How does an antibody cover a surface that is both greasy and charged? This site on the HicB-like antitoxin domain-containing protein from Cytophagales offers phenylalanines and a methionine on its strands, with acidic residues in the neighboring loops and helix. A binder has to bury the nonpolar patch while leaving the polar groups with partners or access to water.

Target: MHEMKSRNYKVHITKQEDGGYMANIPSLQHCFSFGETIEEAIEHVKEALEGVLMVMEEKGLPIPDDNDVIEASITISESSSKNRLSNLVSA

Starting Fv: VH: EVQLVESGGGLVQPDGSLRLSCAVSGYSIKNSLFQNWIRQAPGKGLEWVASVLNDDYSTYNPSVKGRITISRDDSKNTFYLQMNSLRAEDTAVYYCARTRLGGSALFMAVWGQGTLVTVSS VL: DIQLTQSPSSLSASVGDRVTITCRASQSLLLFVNGSLNWYQQKPGKAPKLLIYAASNLQSGVPSRFSGSGSGTDFTLTISSLQPEDFATYYCQQENNYSSTFGQGTKVEIK

The predicted pose of the binder on its target:
């Protein structure tokens, strides 16, 4: 009866100097958390995300998501003079 | 061996400015958790001042907001506390401290020895 | 804003006594991402030293007579058998992704 709604968020994982991981959600200001493993960091940032979304809904704030976001990476070789942009867009 | 060493304390006039440094050795502050400043006025307790995570995120005790800025320089492995418009209540020993993670918890695992800031008329 | 209130502000005890210090948070620390309640010891003229992290975890090198307990808003540091070197001021501290707060401290004097 009730439609399922889902919001997608991209999570960036950064390995920390002292052996842990930071997980952050760039589309939401100051939504991040830490864990000793990647899996823990993801679970903790999901908990933070749920709290941030609850507060935003209570305040009637517009809620962004990443449903239309596509991420890609580009590698540049400083010693290659002939390698132009052939891999710029890979989807 | 992890070490944090504060410097830059001293005597300063009211409404003056001072920049404290925390030189870090034994780990890299780049991609580390929070680096912190904590102060202790003579005969008083500990008061958190500010923390920095990265170039985009720093947090401050409301009591110092607008006058104090924390920053870091990854290339020098050093972080800073810029204090402006100094007042008598800013007189304290200033400690720097490193936050570590254990499980899901954050704690200030390693502290420097402190540097004294005195604001006198 | 989270305030931490320690009790008592000071106490006197004899060597061998069991000492208990409490810390009460103005809000449940379970509501905060990566939130923790930690305990520090500070001797005169020295930097604070971490004793207990995340309410109950003993930091490496800290004697086993120190222990911590609690969750949410109410936390306790216990010294099971006070030693002469335990003369110090003890602070509770909360830390999360957004802020940190220290309690006002508890001075322990040995009579």
């Amino acid at each position: 009866m009730h439609e399922m709604k889902s919001r997608n968020y991209k999570v960036h994982i950064t390995k920390q100097e002292d052996g842990g991981y930071m997980a952050n959600i760039p589309s939401l200001q100051h939504c991040f958390s830490f864990g000793e493993t990647i899996e823990e960091a993801i679970e903790h940032v999901k908990e933070a995300l749920e709290g941030v979304l609850m507060v935003m809904e209570e305040k009637g704030l517009p809620i962004p998501d990443d449903n239309d976001v596509i991420e890609a990476s580009i590698t540049i070789s400083e010693s290659s003079s002939k390698n132009r942009l052939s891999n710029l867009v890979s989807a | 061996e992890v070490q944090l060493v504060e410097s830059g304390g001293g005597l300063v006039q009211p409404d003056g400015s001072l920049r404290l440094s925390c030189a870090v050795s034994g780990y890299s502050i780049k991609n580390s958790l929070f680096q912190n400043w904590i102060r202790q006025a003579p005969g008083k307790g500990l008061e958190w001042v500010a923390s920095v995570l990265n170039d985009d995120y720093s947090t401050y005790n409301p009591s110092v907001k607008g006058r104090i800025t924390i920053s870091r320089d990854d290339s020098k492995n050093t972080f800073y506390l810029q204090m402006n418009s100094l007042r008598a209540e800013d007189t304290a020993v200033y400690y720097c401290a490193r936050t570590r993670l254990g499980g899901s918890a954050l704690f200030m695992a390693v502290w420097g020895q402190g540097t004294l800031v005195t604001v006198s008329s | 804003d989270i305030q931490l209130t320690q009790s008592p502000s000071s106490l006197s005890a004899s060597v061998g006594d069991r000492v208990t210090i409490t810390c009460r948070a103005s809000q449940s620390l379970l509501l905060f991402v990566n939130g923790s309640l930690n305990w520090y010891q500070q001797k005169p003229g020295k930097a604070p030293k971490l004793l207990i992290y995340a309410a109950s975890n003993l930091q490496s090198g800290v004697p086993s007579r120190f222990s911590g307990s609690g969750s949410g808003t109410d936390f306790t540091l216990t010294i099971s058998s006070l030693q002469p070197e335990d003369f110090a001021t003890y602070y509770c501290q909360q830390e999360n992704n957004y802020s940190s707060t220290f309690g006002q401290g508890t001075k322990v004097e040995i009579k």

Numbering is sequential along each chain, and antibody residues carry a VH or VL label. All structures and binding effects here are computed rather than measured, so they may be mistaken.

Take VH serine 104 to threonine, in CDR-H3, where the serine only grazes target His44. The calculation disfavors it, and serine stays. The variant cannot be placed reliably on the target, so contacts offer no explanation, though a branch so close to the backbone may suit this loop poorly.

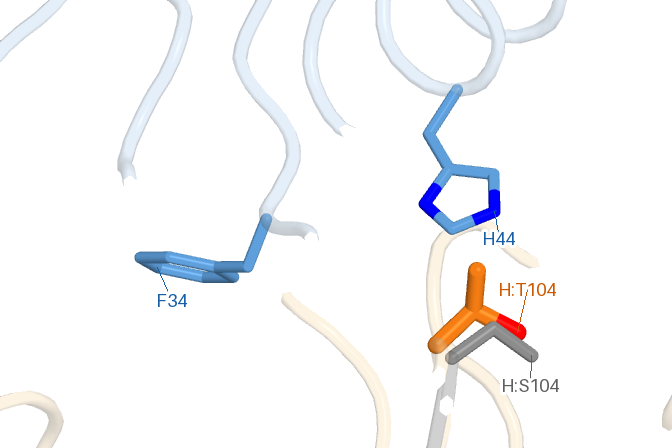
VH serine 104 to threonine, laid onto the earlier design's pose, with the old side chain gray, the new one orange, and target Phe34 and His44 blue. In every panel, a dashed line is a polar contact in that particular model; some don't hold up in repeat predictions, and the text doesn't count them.

VL valine 33 to serine changes a CDR-L1 residue that rests against Ala48 on the target helix. Predicted binding is about the same, so valine remains. The serine hydrogen-bonds to target Ser33 and the His44 backbone and lies against His44 and Glu47, while VH Ser104 gains a bond to target Glu40. These polar contacts may only repay the cost of shedding water.

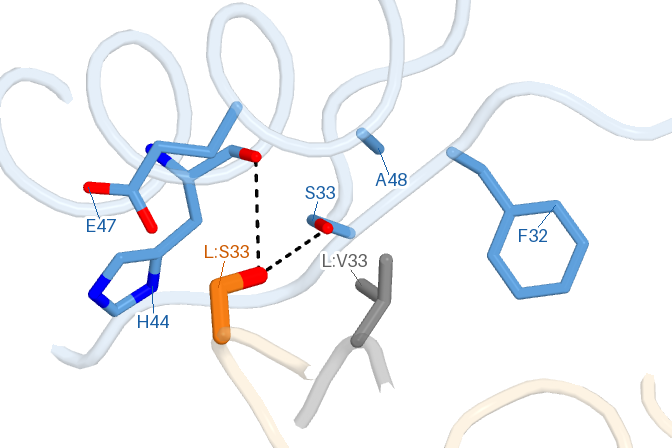
VL valine 33 to serine, with target Phe32, Ser33, His44, Glu47 and Ala48.

VH threonine 99 to arginine replaces a CDR-H3 residue in marginal contact with target Asp18. It is computed to be unfavorable and is dropped. No dependable pose emerges to show why, but a nearby acid is evidently no guarantee that arginine will help.

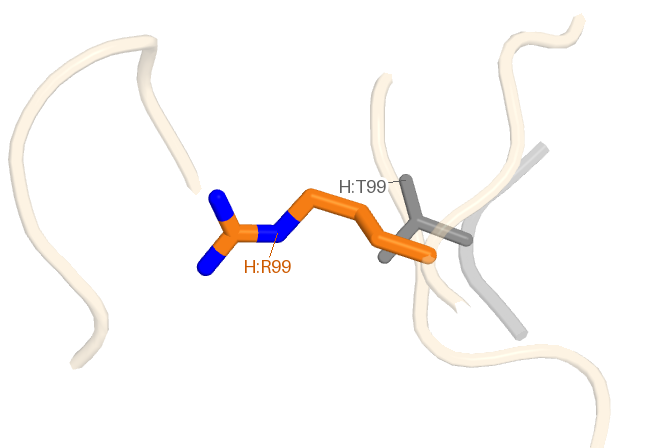
VH threonine 99 to arginine, with no target residue close enough to draw.

In CDR-H1, VH tyrosine 27 to lysine replaces a ring that just brushes target Glu17. This variant is predicted to bind better and becomes the working design. The lysine lies along Glu17 and hydrogen-bonds to its backbone. A flexible, positively charged donor probably suits this acidic loop, even without a modelled salt bridge.

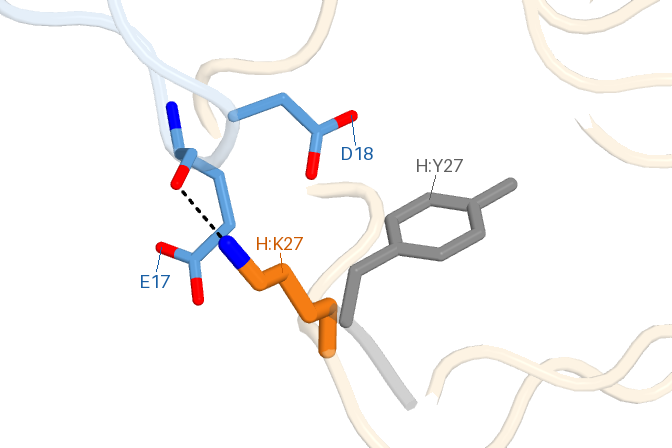
VH tyrosine 27 to lysine, beside target Glu17 and Asp18.

VL asparagine 34 to leucine alters a CDR-L1 residue that hydrogen-bonds to target Ser33 and the Phe34 backbone, and also leans on that phenylalanine. The calculation has no real preference, and asparagine is kept. Leucine sits against target Phe34 and His44, while VL Asn97 loses touch with that same phenylalanine. Nonpolar burial may roughly offset the missing hydrogen bonds.

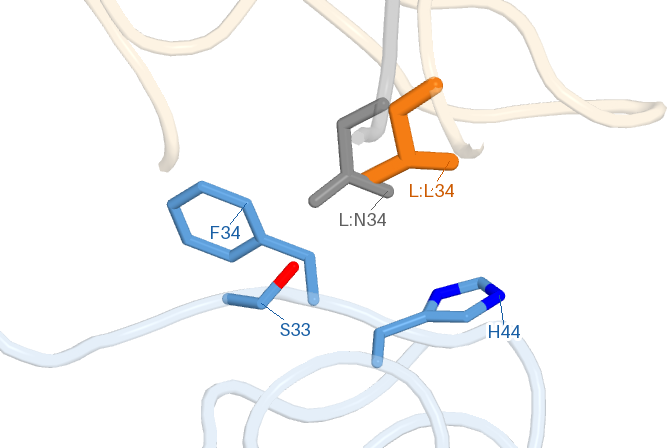
VL asparagine 34 to leucine, with target Ser33, Phe34 and His44.

VH arginine 98 to tyrosine changes a CDR-H3 residue that forms a salt bridge with target Asp18. It is strongly disfavored by the calculation, so arginine stays. The resulting pose is uncertain, but a neutral ring cannot reproduce the charge pair, which is the likely cost.

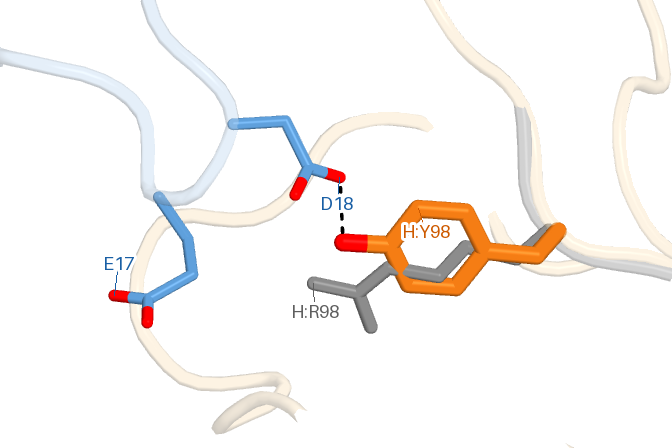
VH arginine 98 to tyrosine, near target Glu17 and Asp18.

VH serine 104 to arginine revisits the light contact with target His44. It is computed to be favorable and joins VH Lys27 in the working design. Arginine presses against His44, hydrogen-bonds to it and forms a salt bridge with target Glu47, and VL Val33 picks up contact with target Ala48. Length and charge seem to engage the helix in a way that serine and threonine cannot.

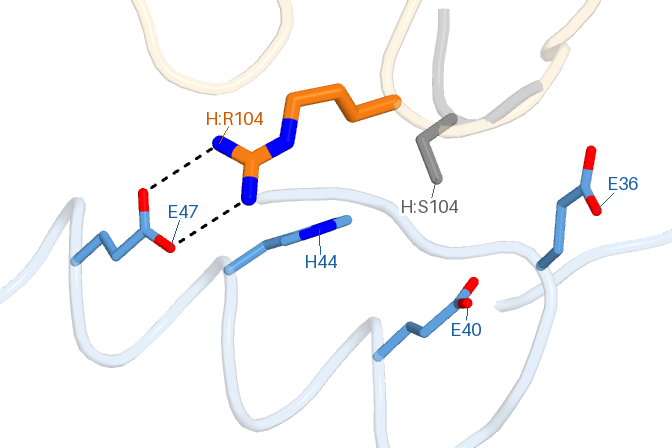
VH serine 104 to arginine, with target Glu36, Glu40, His44 and Glu47.

VH arginine 104 to glycine exchanges that side chain, on target His44 and Glu47, for backbone freedom. The variant is predicted to bind worse, and arginine is retained. The glycine backbone hydrogen-bonds to target Glu36, apparently too little to replace the helix contacts.

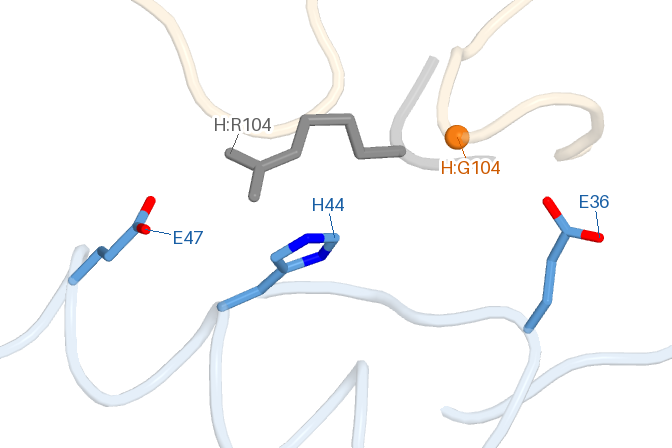
VH arginine 104 to glycine, with target Glu36, His44 and Glu47.

VH leucine 33 to tyrosine concerns a CDR-H1 residue nestled against target Gln16 and Phe34. The calculation favors it, and it is carried forward. Tyrosine preserves both contacts and adds a hydrogen bond to the target Gly19 backbone. The ring probably does the leucine's job while the hydroxyl reaches an extra partner.

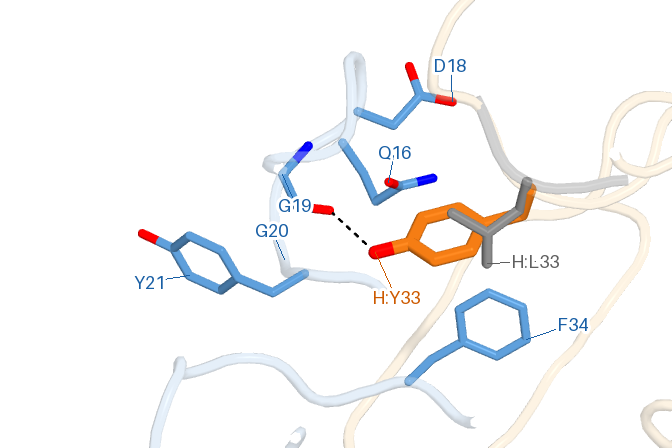
VH leucine 33 to tyrosine, among target Gln16, Asp18, Gly19, Gly20, Tyr21 and Phe34.

VH serine 28 to threonine modifies a CDR-H1 residue that touches target Glu17 and bonds to it through its own backbone. The computed effect is neutral, leaving serine in place. Threonine makes the same contacts, so its methyl group seems to add little.

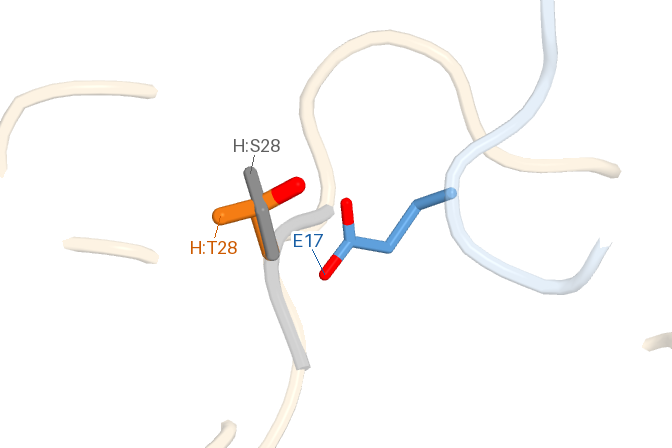
VH serine 28 to threonine, beside target Glu17.

VH tyrosine 33 to proline replaces the ring that meets target Gln16, Phe34 and the Gly19 backbone. This mutation is computed to be unfavorable and is set aside. Proline keeps only the Phe34 contact. VH Phe34 and VH Leu53 both lose that target phenylalanine, and VH Leu101 loses target Glu36, suggesting that the short, rigid residue also disturbs how its neighbors sit.

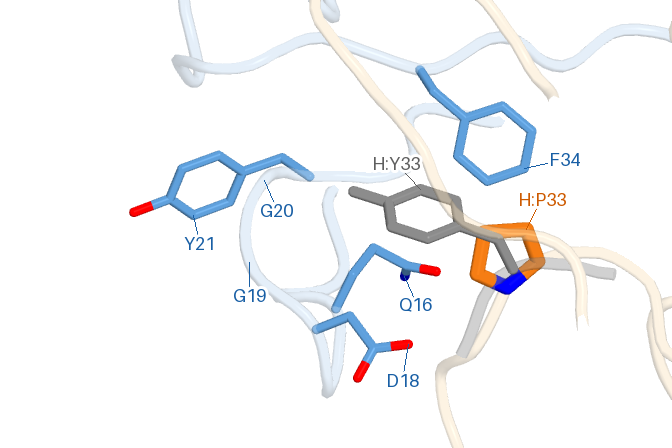
VH tyrosine 33 to proline, among target Gln16, Asp18, Gly19, Gly20, Tyr21 and Phe34.

VH serine 28 to tyrosine puts a much larger side chain where serine meets target Glu17. Predicted binding is essentially unchanged, and serine again stays. Both the contact and the backbone hydrogen bond persist, so this position appears to work mainly through its main chain.

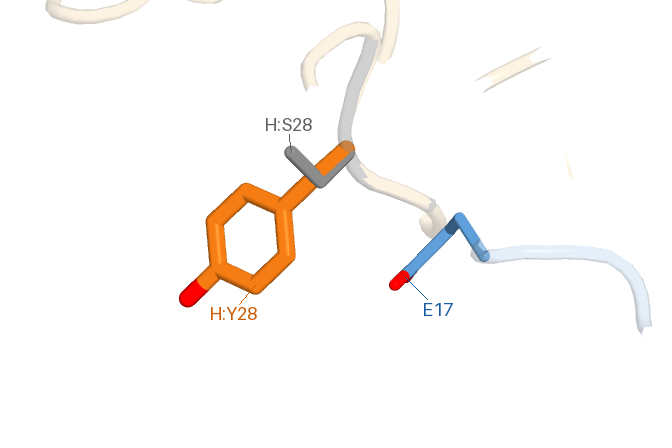
VH serine 28 to tyrosine, beside target Glu17.

VH lysine 27 to tyrosine restores the starting residue where lysine lies along target Glu17 and bonds to its backbone. The variant is predicted to bind far worse, so lysine is kept. Tyrosine again hardly reaches Glu17, and VH Arg100 loses its close packing with target Asp18. Lysine may therefore help seat the whole acidic loop.

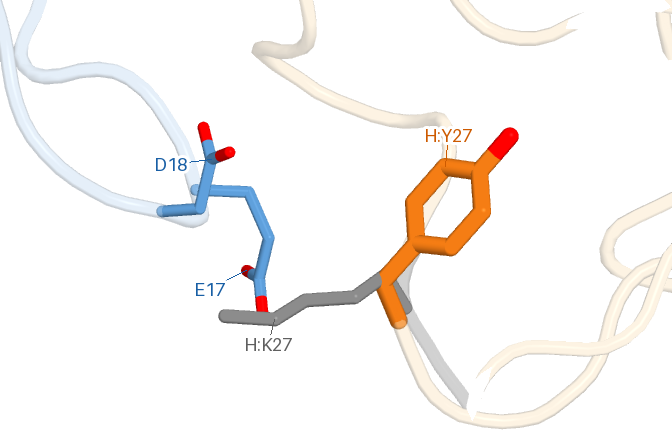
VH lysine 27 to tyrosine, with target Glu17 and Asp18.

VH phenylalanine 34 to lysine changes a CDR-H1 ring that rests on target Phe32 and Phe34. The calculation strongly disfavors it, and the ring stays. Lysine finds no lasting partner, VH Leu53 loses target Met22 and Phe34, and VL Asn34 no longer leans on the latter. Hydrogen bonds appear from VH Asn54 to target Gln16 and from VL Tyr98 to the target His30 backbone, but presumably cannot compensate for a disrupted hydrophobic cluster.

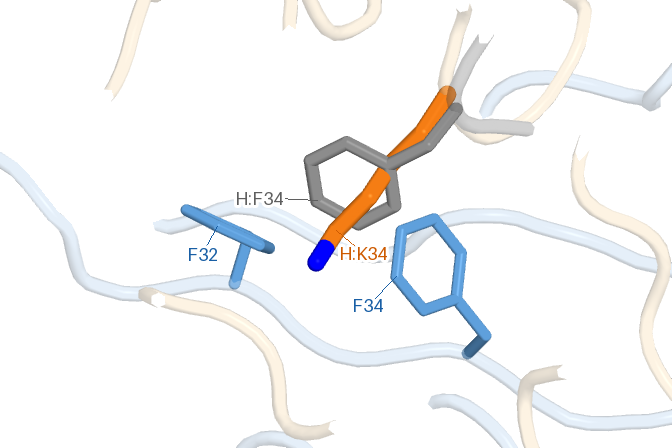
VH phenylalanine 34 to lysine, facing target Phe32 and Phe34.

VL asparagine 34 to lysine replaces the amide bonded to target Ser33 and the Phe34 backbone. It is computed to be unfavorable and is not adopted. Lysine forms a salt bridge with target Glu47, but VH Arg104 loses its hydrogen bond to target His44, and VL Val33 loses both helix residues. Since leucine gives up the amide bonds without penalty in an earlier background, the cost may come from leaving target Phe34 and crowding the helix contacts.

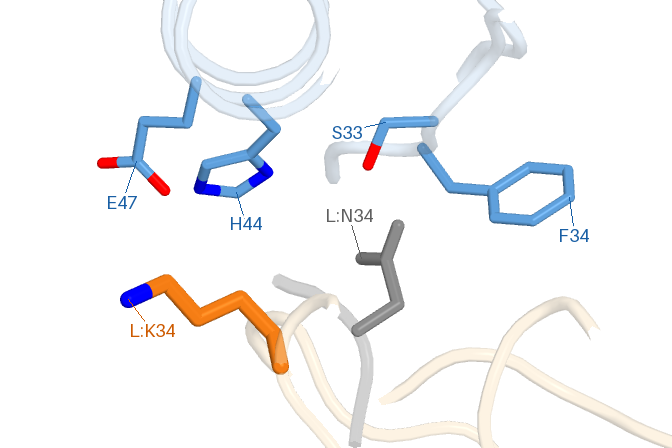
VL asparagine 34 to lysine, with target Ser33, Phe34, His44 and Glu47.

The best design carries VH tyrosine 27 to lysine, VH leucine 33 to tyrosine and VH serine 104 to arginine. It is predicted to bind far better than the start, with a confidently modelled interface.

Final Fv: VH: EVQLVESGGGLVQPDGSLRLSCAVSGKSIKNSYFQNWIRQAPGKGLEWVASVLNDDYSTYNPSVKGRITISRDDSKNTFYLQMNSLRAEDTAVYYCARTRLGGRALFMAVWGQGTLVTVSS VL: DIQLTQSPSSLSASVGDRVTITCRASQSLLLFVNGSLNWYQQKPGKAPKLLIYAASNLQSGVPSRFSGSGSGTDFTLTISSLQPEDFATYYCQQENNYSSTFGQGTKVEIK

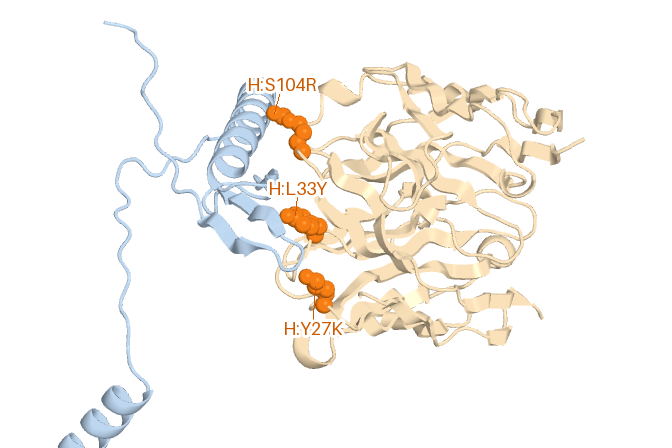
The final complex, with the target pale blue, the binder pale orange and side chains that differ from the start as orange spheres.

For this target, the predictions favor a hydrophobic center flanked by well-placed positive charges. Keep an aromatic ring at VH 34 over target Phe32 and Phe34, supported by VH Leu53, Tyr57 and Leu101, whose roles rest on modelled contacts alone. At VH 33, tyrosine supplies both packing and a hydrogen bond. The target's Glu17 and Asp18 loop is best served by lysine at VH 27 and arginine at VH 98, alongside VH Arg100, while its His44 and Glu47 call for the reach of arginine at VH 104.

VH 28 is permissive, VL 33 accepts valine or serine, and VL 34 accepts asparagine or leucine. The calculations argue against proline at VH 33, short side chains at VH 104 and tyrosine at VH 27 or 98. They also disfavor adding positive charge at VH 34, VH 99 or VL 34: even on this acidic site, charge seems to help only where it reaches a partner without displacing its neighbors.